A lone histidine sits in the loop between a helix and a strand of the gammaproteobacterial cell division protein BolA. Together, these three elements formed the site for a series of nanobody (VHH) variants. All structures and outcomes described here were computed, and none was measured.

Target sequence: MEIDDVKNLIVRQVPDAEIYVQGEGCNFSVDVISESFSGISKLNRQKKVLSAIKDQLATGEIHAMSVKAFTPEEWKALTLVSIQ

Starting nanobody: QVQLQESGGGLVQAGGSLRLSCAASGRTGDIAIVGWFRQAPGKEREFVAAIELIVDILKYVDSVKGRFTISRDNSKNTVYLEMNSLKPEDTAVYYCGAQTDLGHVNFGEPALEYWGQGTQVTVSS

Numbering is sequential along each chain and follows no antibody scheme. In the starting model, binder Ile54, Val55 and Ile57 of CDR2 lay against the target's helical face, from Leu43 to Ala58. In CDR3, Gly103 and Val105 formed backbone hydrogen bonds with target strand residues Val67 and Met65, respectively. Each trial was compared with the reference, the best design up to that point.

## Trial 1: Ile54Leu and His104Tyr

The paired changes Ile54Leu in CDR2 and His104Tyr in CDR3 had a positive predicted effect. Leu54 kept the packing against target Leu43, Gln46 and Lys47 but lost Leu50, and binder Val55 stopped packing against target Lys54. Tyr104 replaced a hydrogen bond to target Ser66 with broader contact along Ala64, Met65 and Ser66. Neither change could be credited alone, and both were carried forward.

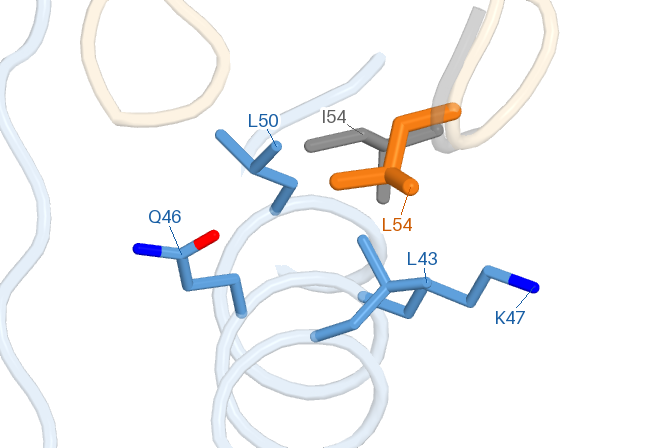
Ile54Leu with target Leu43, Gln46, Lys47 and Leu50, showing the old side chain in gray, the new one in orange and target residues in blue. In every panel, a dashed line is a polar contact in that particular model; some don't hold up in repeat predictions, and the text doesn't count them.

## Trial 2: Phe107Val

Phe107Val in CDR3 was expected to reduce affinity sharply and was discarded. The phenylalanine had only grazed target Leu57 and His63, yet the valine variant could not be placed reliably on the target. So little contact hardly explained the loss, although the large ring may have supported the shape of CDR3.

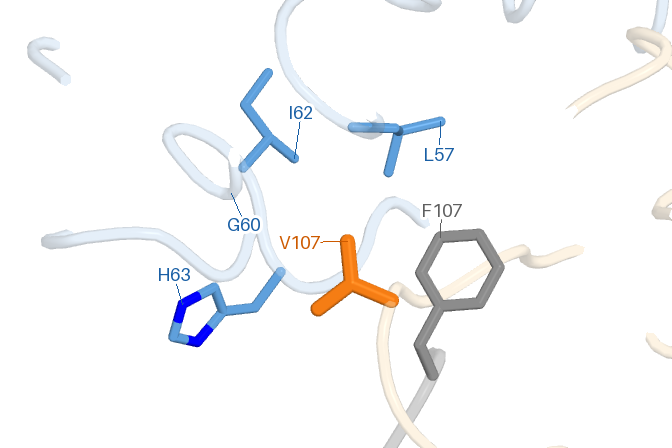
Phe107Val with target Leu57, Gly60, Ile62 and His63.

## Trial 3: Glu113Asp

Predicted affinity was essentially unchanged by Glu113Asp in CDR3. Neither acidic side chain made lasting contact with the target, consistent with an indifference to length here. The reference kept Glu113.

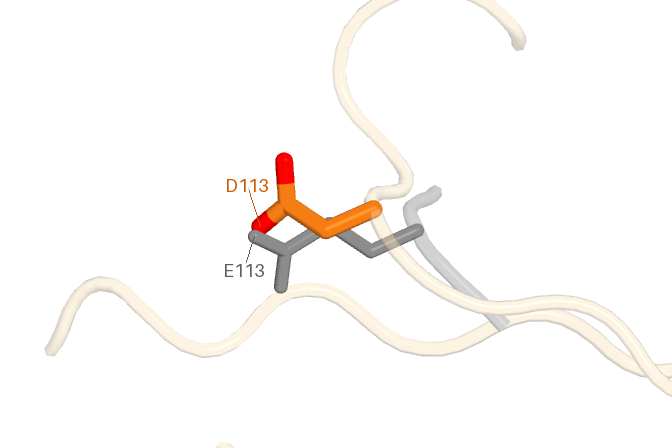
Glu113Asp, with no target residue close enough to draw.

## Trial 4: Val34Met and Asn106Ser

Combining Val34Met in CDR1 with Asn106Ser in CDR3 had a strongly negative predicted effect. Val34 had made no consistent target contact, while Asn106 had rested against target Ala64. The variant gave no dependable model of the complex, and this trial could not apportion the loss between the changes. Neither was retained.

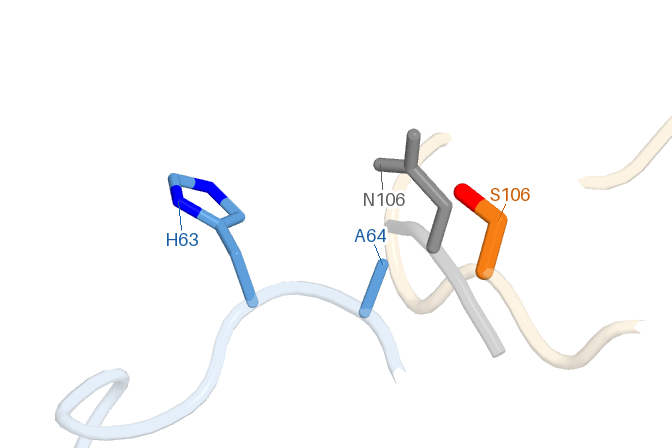
Asn106Ser with target His63 and Ala64.

## Trial 5: Gly103Tyr

Gly103Tyr in CDR3 was expected to enhance affinity and entered the reference. The backbone hydrogen bond with target Val67 survived, and the new ring lay against target Gln46, to which binder Leu102 also gained a backbone hydrogen bond. Adding a side chain probably let one position engage both the strand and the helix.

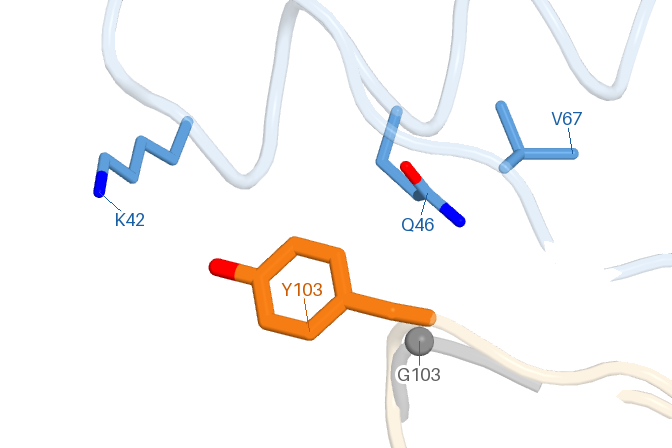
Gly103Tyr with target Lys42, Gln46 and Val67.

## Trial 6: Leu112Tyr

For Leu112Tyr in CDR3, the predicted effect was positive, and the change was kept. Neither residue touched the target steadily, so the contacts offered no explanation. An indirect influence on the loop's conformation was one possibility.

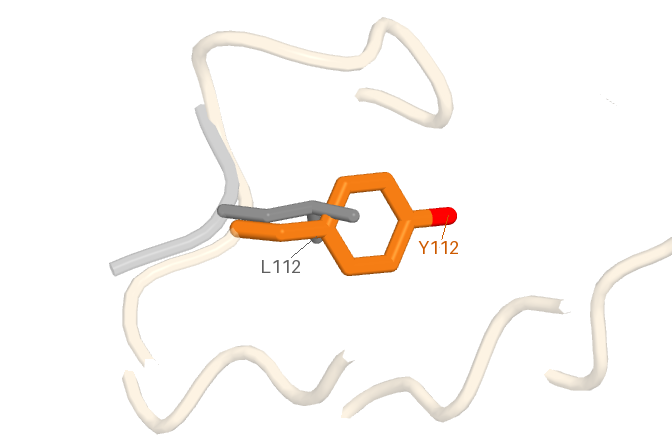
Leu112Tyr, with no target residue near enough to be shown.

## Trial 7: Phe107Leu

The change Phe107Leu was expected to reduce affinity. In this reference the phenylalanine packed against target Leu57, whereas leucine only brushed Leu57 and His63. Binder Tyr104 also lost contact with target Met65. Taken with the valine result, this suggested that hydrophobicity was insufficient without the ring's size or shape, and Phe107 stayed.

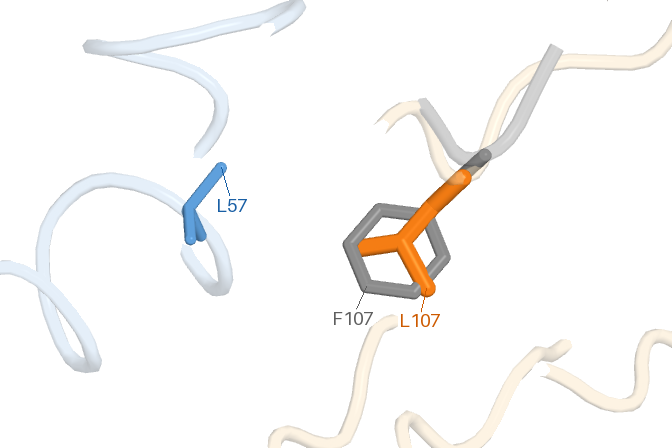
Phe107Leu beside target Leu57.

## Trial 8: Ile57Glu

A large reduction in affinity was predicted for Ile57Glu in CDR2, which was rejected. The isoleucine had nestled against target Lys54, Leu57 and Ala58, but with glutamate the binding arrangement became uncertain. Despite the nearby lysine, this patch probably presented mostly nonpolar surface, where burying a carboxylate would be costly.

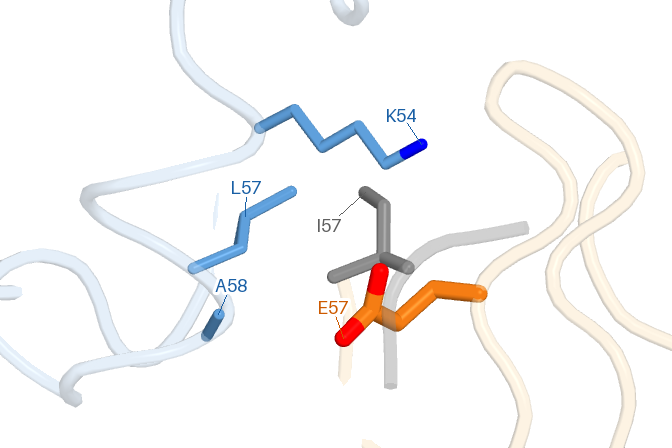
Ile57Glu with target Lys54, Leu57 and Ala58.

## Trial 9: Gly108Asp

Gly108Asp in CDR3 had a positive predicted effect and was adopted. Glycine had made no persistent target contact, whereas aspartate formed a hydrogen bond with target His63. A carboxylate is a good acceptor for a histidine ring NH, and this pairing plausibly outweighed the loss of packing between binder Leu54 and target Gln46.

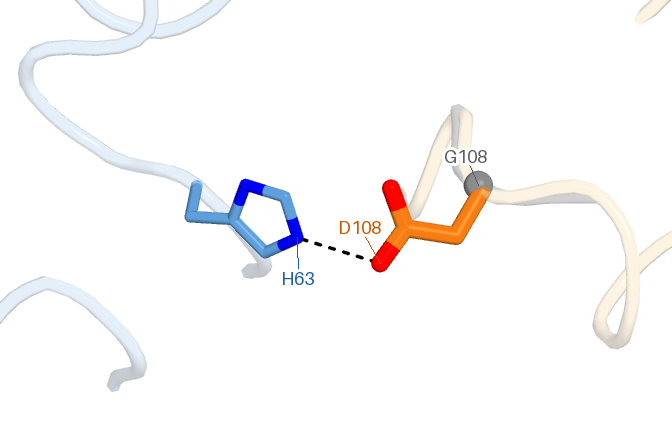
Gly108Asp beside target His63.

## Trial 10: Asn106Ser

On its own, Asn106Ser left predicted affinity about the same and was not kept. Packing against target Ala64 gave way to glancing contact with His63 and Ala64. This tolerance pointed to Val34Met, or the combination, as the source of the loss in trial 4, although the reference had changed since then.

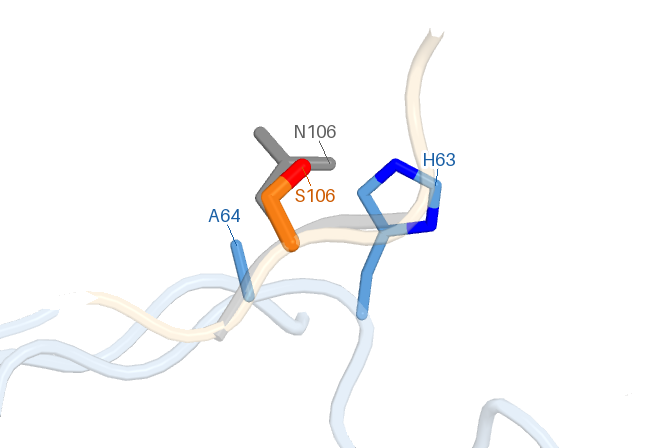
Asn106Ser near target His63 and Ala64.

## Trial 11: Ile57Val

The predicted effect of Ile57Val was negative, so isoleucine remained. Valine still reached target Lys54, Leu57 and Ala58, and binder Val55 even gained contact with target Ser51. The contacts therefore did not account for the result, but valine, one carbon smaller, may have filled the patch less snugly.

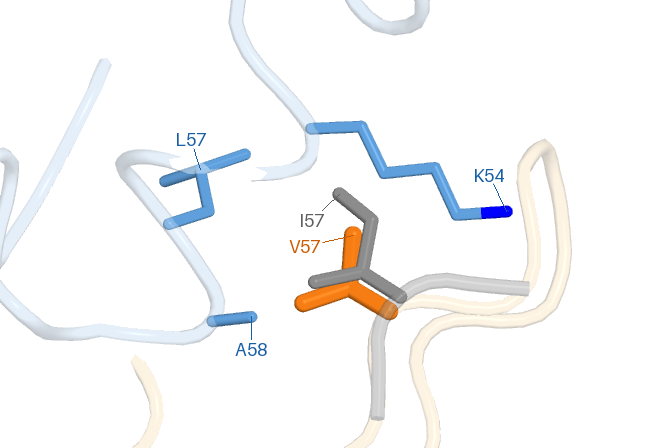
Ile57Val with target Lys54, Leu57 and Ala58.

## Trial 12: Tyr104Met

Tyr104Met was expected to make little difference to affinity. Tyrosine had spanned target Ala64, Met65 and Ser66, while methionine met only Ser66. The ring's wider coverage apparently added little, though it stayed in the reference.

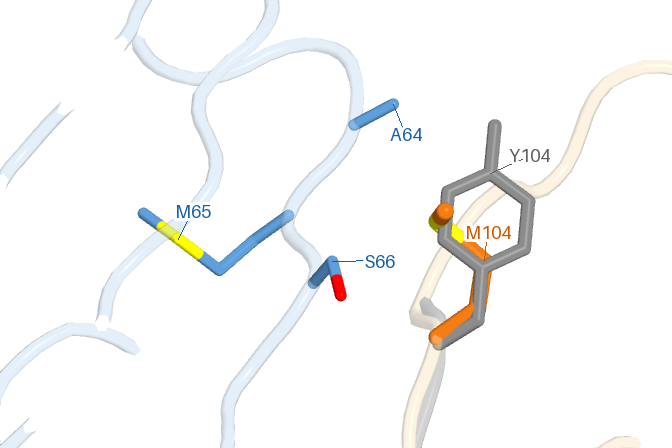
Tyr104Met with target Ala64, Met65 and Ser66.

## Trial 13: Lys59Arg

Enhanced affinity was predicted for Lys59Arg in CDR2, and the change was carried forward. Lysine had skimmed the target from Leu57 to Gly60, whereas arginine formed hydrogen bonds to the backbone of target Leu57, Ile62 and His63. Because the charge was conserved, the gain probably came from the guanidinium group, which can donate to several carbonyls at once.

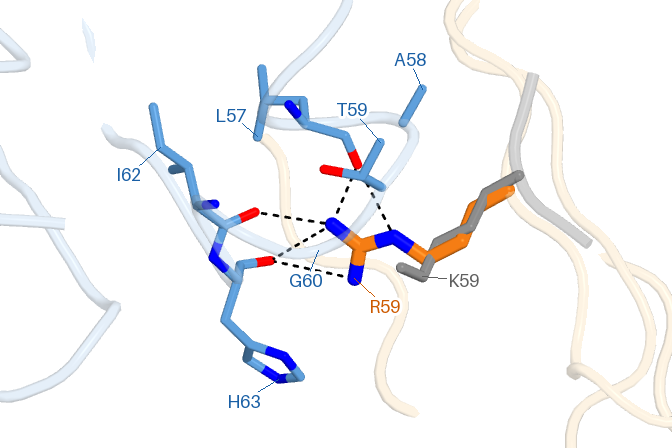
Lys59Arg with target Leu57, Ala58, Thr59, Gly60, Ile62 and His63.

## Trial 14: Asn106Ser

With Arg59 in place, Asn106Ser had a neutral predicted effect. Serine loosened the contact with target Ala64, while binder Leu102 gained packing against target Gln46. The asparagine again appeared dispensable, but the reference was left as it was.

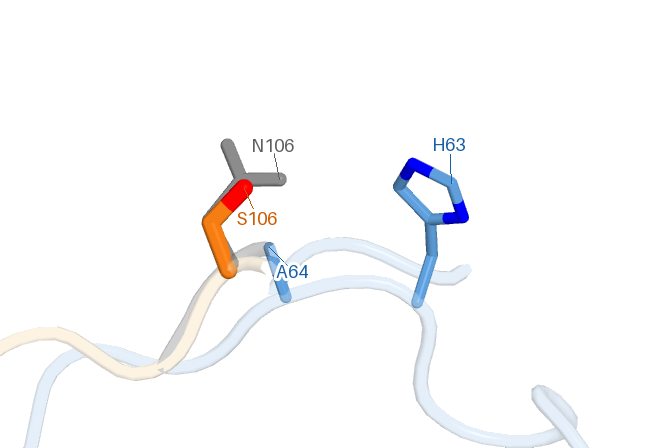
Asn106Ser alongside target His63 and Ala64.

## Trial 15: Tyr104Asp

Tyr104Asp neither enhanced nor reduced predicted affinity appreciably, and tyrosine was retained. Aspartate exchanged packing along target Ala64, Met65 and Ser66 for a hydrogen bond to Ser66, and binder Leu102 settled against target Leu43 and Gln46. These contacts may have compensated, or the position may simply have been permissive, as methionine had suggested.

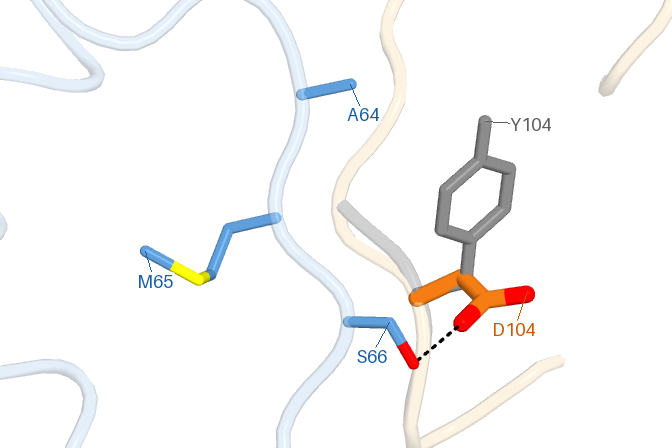
Tyr104Asp with target Ala64, Met65 and Ser66.

## Trial 16: Tyr103Phe

No clear shift in affinity was predicted for Tyr103Phe. Phenylalanine preserved both the packing against target Gln46 and the backbone bond with Val67, although binder Tyr104 lost contact with target Ala64. The hydroxyl group thus seemed unnecessary. The reference kept Tyr103.

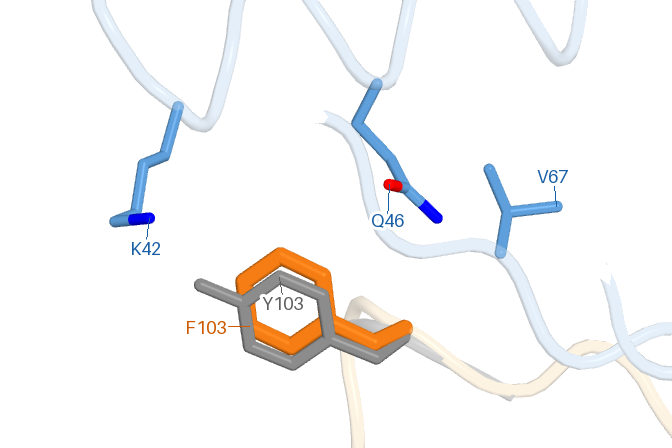
Tyr103Phe with target Lys42, Gln46 and Val67.

## Trial 17: Glu52Tyr

Glu52Tyr in CDR2 was predicted to be roughly neutral and was not adopted. Tyrosine lay against target Leu50, which glutamate had scarcely reached. However, binder Val55 lost its own contact with that leucine, and binder Tyr104 lost target Ala64, so gains and losses may have cancelled.

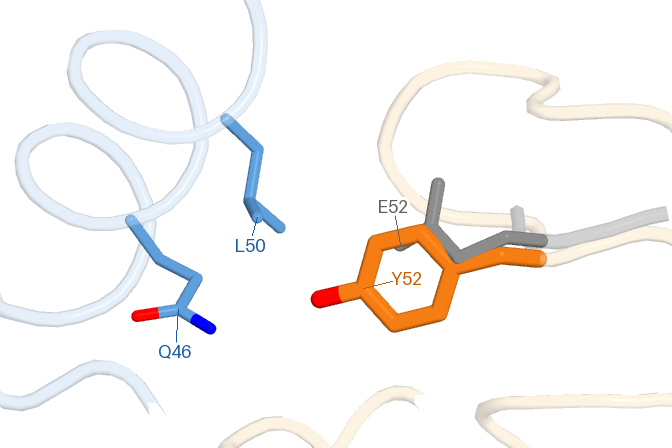
Glu52Tyr with target Gln46 and Leu50.

## The final design

The best design was the reference established in trial 13. It carried Ile54Leu, Lys59Arg, Gly103Tyr, His104Tyr, Gly108Asp and Leu112Tyr. Its interface was modelled with confidence, and it was expected to bind far better than the starting nanobody.

Final sequence: QVQLQESGGGLVQAGGSLRLSCAASGRTGDIAIVGWFRQAPGKEREFVAAIELLVDILRYVDSVKGRFTISRDNSKNTVYLEMNSLKPEDTAVYYCGAQTDLYYVNFDEPAYEYWGQGTQVTVSS

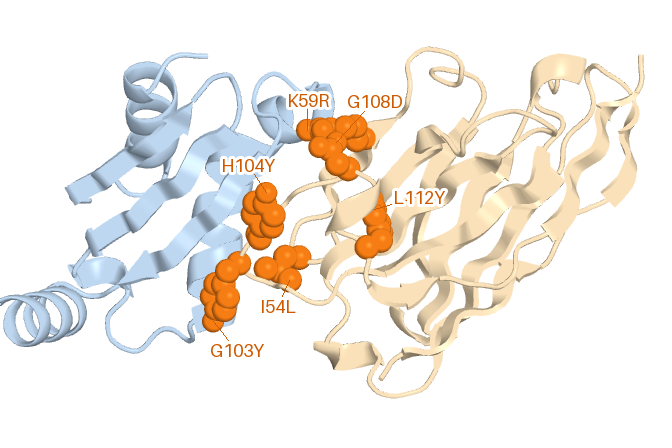
The whole final complex, with the target in pale blue, the binder in pale orange and the side chains that differ from the start as orange spheres.

## What the predictions favored

On the target's helical face, the predictions favored aliphatic side chains in CDR2. Binder Leu54 and Val55 together covered target Leu43, Lys47 and Leu50, and isoleucine at binder position 57 suited the patch formed by target Lys54, Leu57 and Ala58.

Along the strand, the favored design paired the backbones of binder residues 103 and 105 with target Val67 and Met65. Their side chains also reached the helix, with an aromatic ring at 103 against target Gln46 and valine at 105 against target Leu50 and Leu57. Around target His63, polar partners were preferred, namely binder Arg59 for the backbone and Asp108 for the histidine.

Binder Phe107 and Tyr112 were also favored, despite modest or no direct contact, while positions 52, 104, 106 and 113 tolerated the single changes tried. The predictions argued against a negative charge or a smaller side chain at binder position 57, aliphatic replacements for Phe107 and, less certainly, methionine at position 34.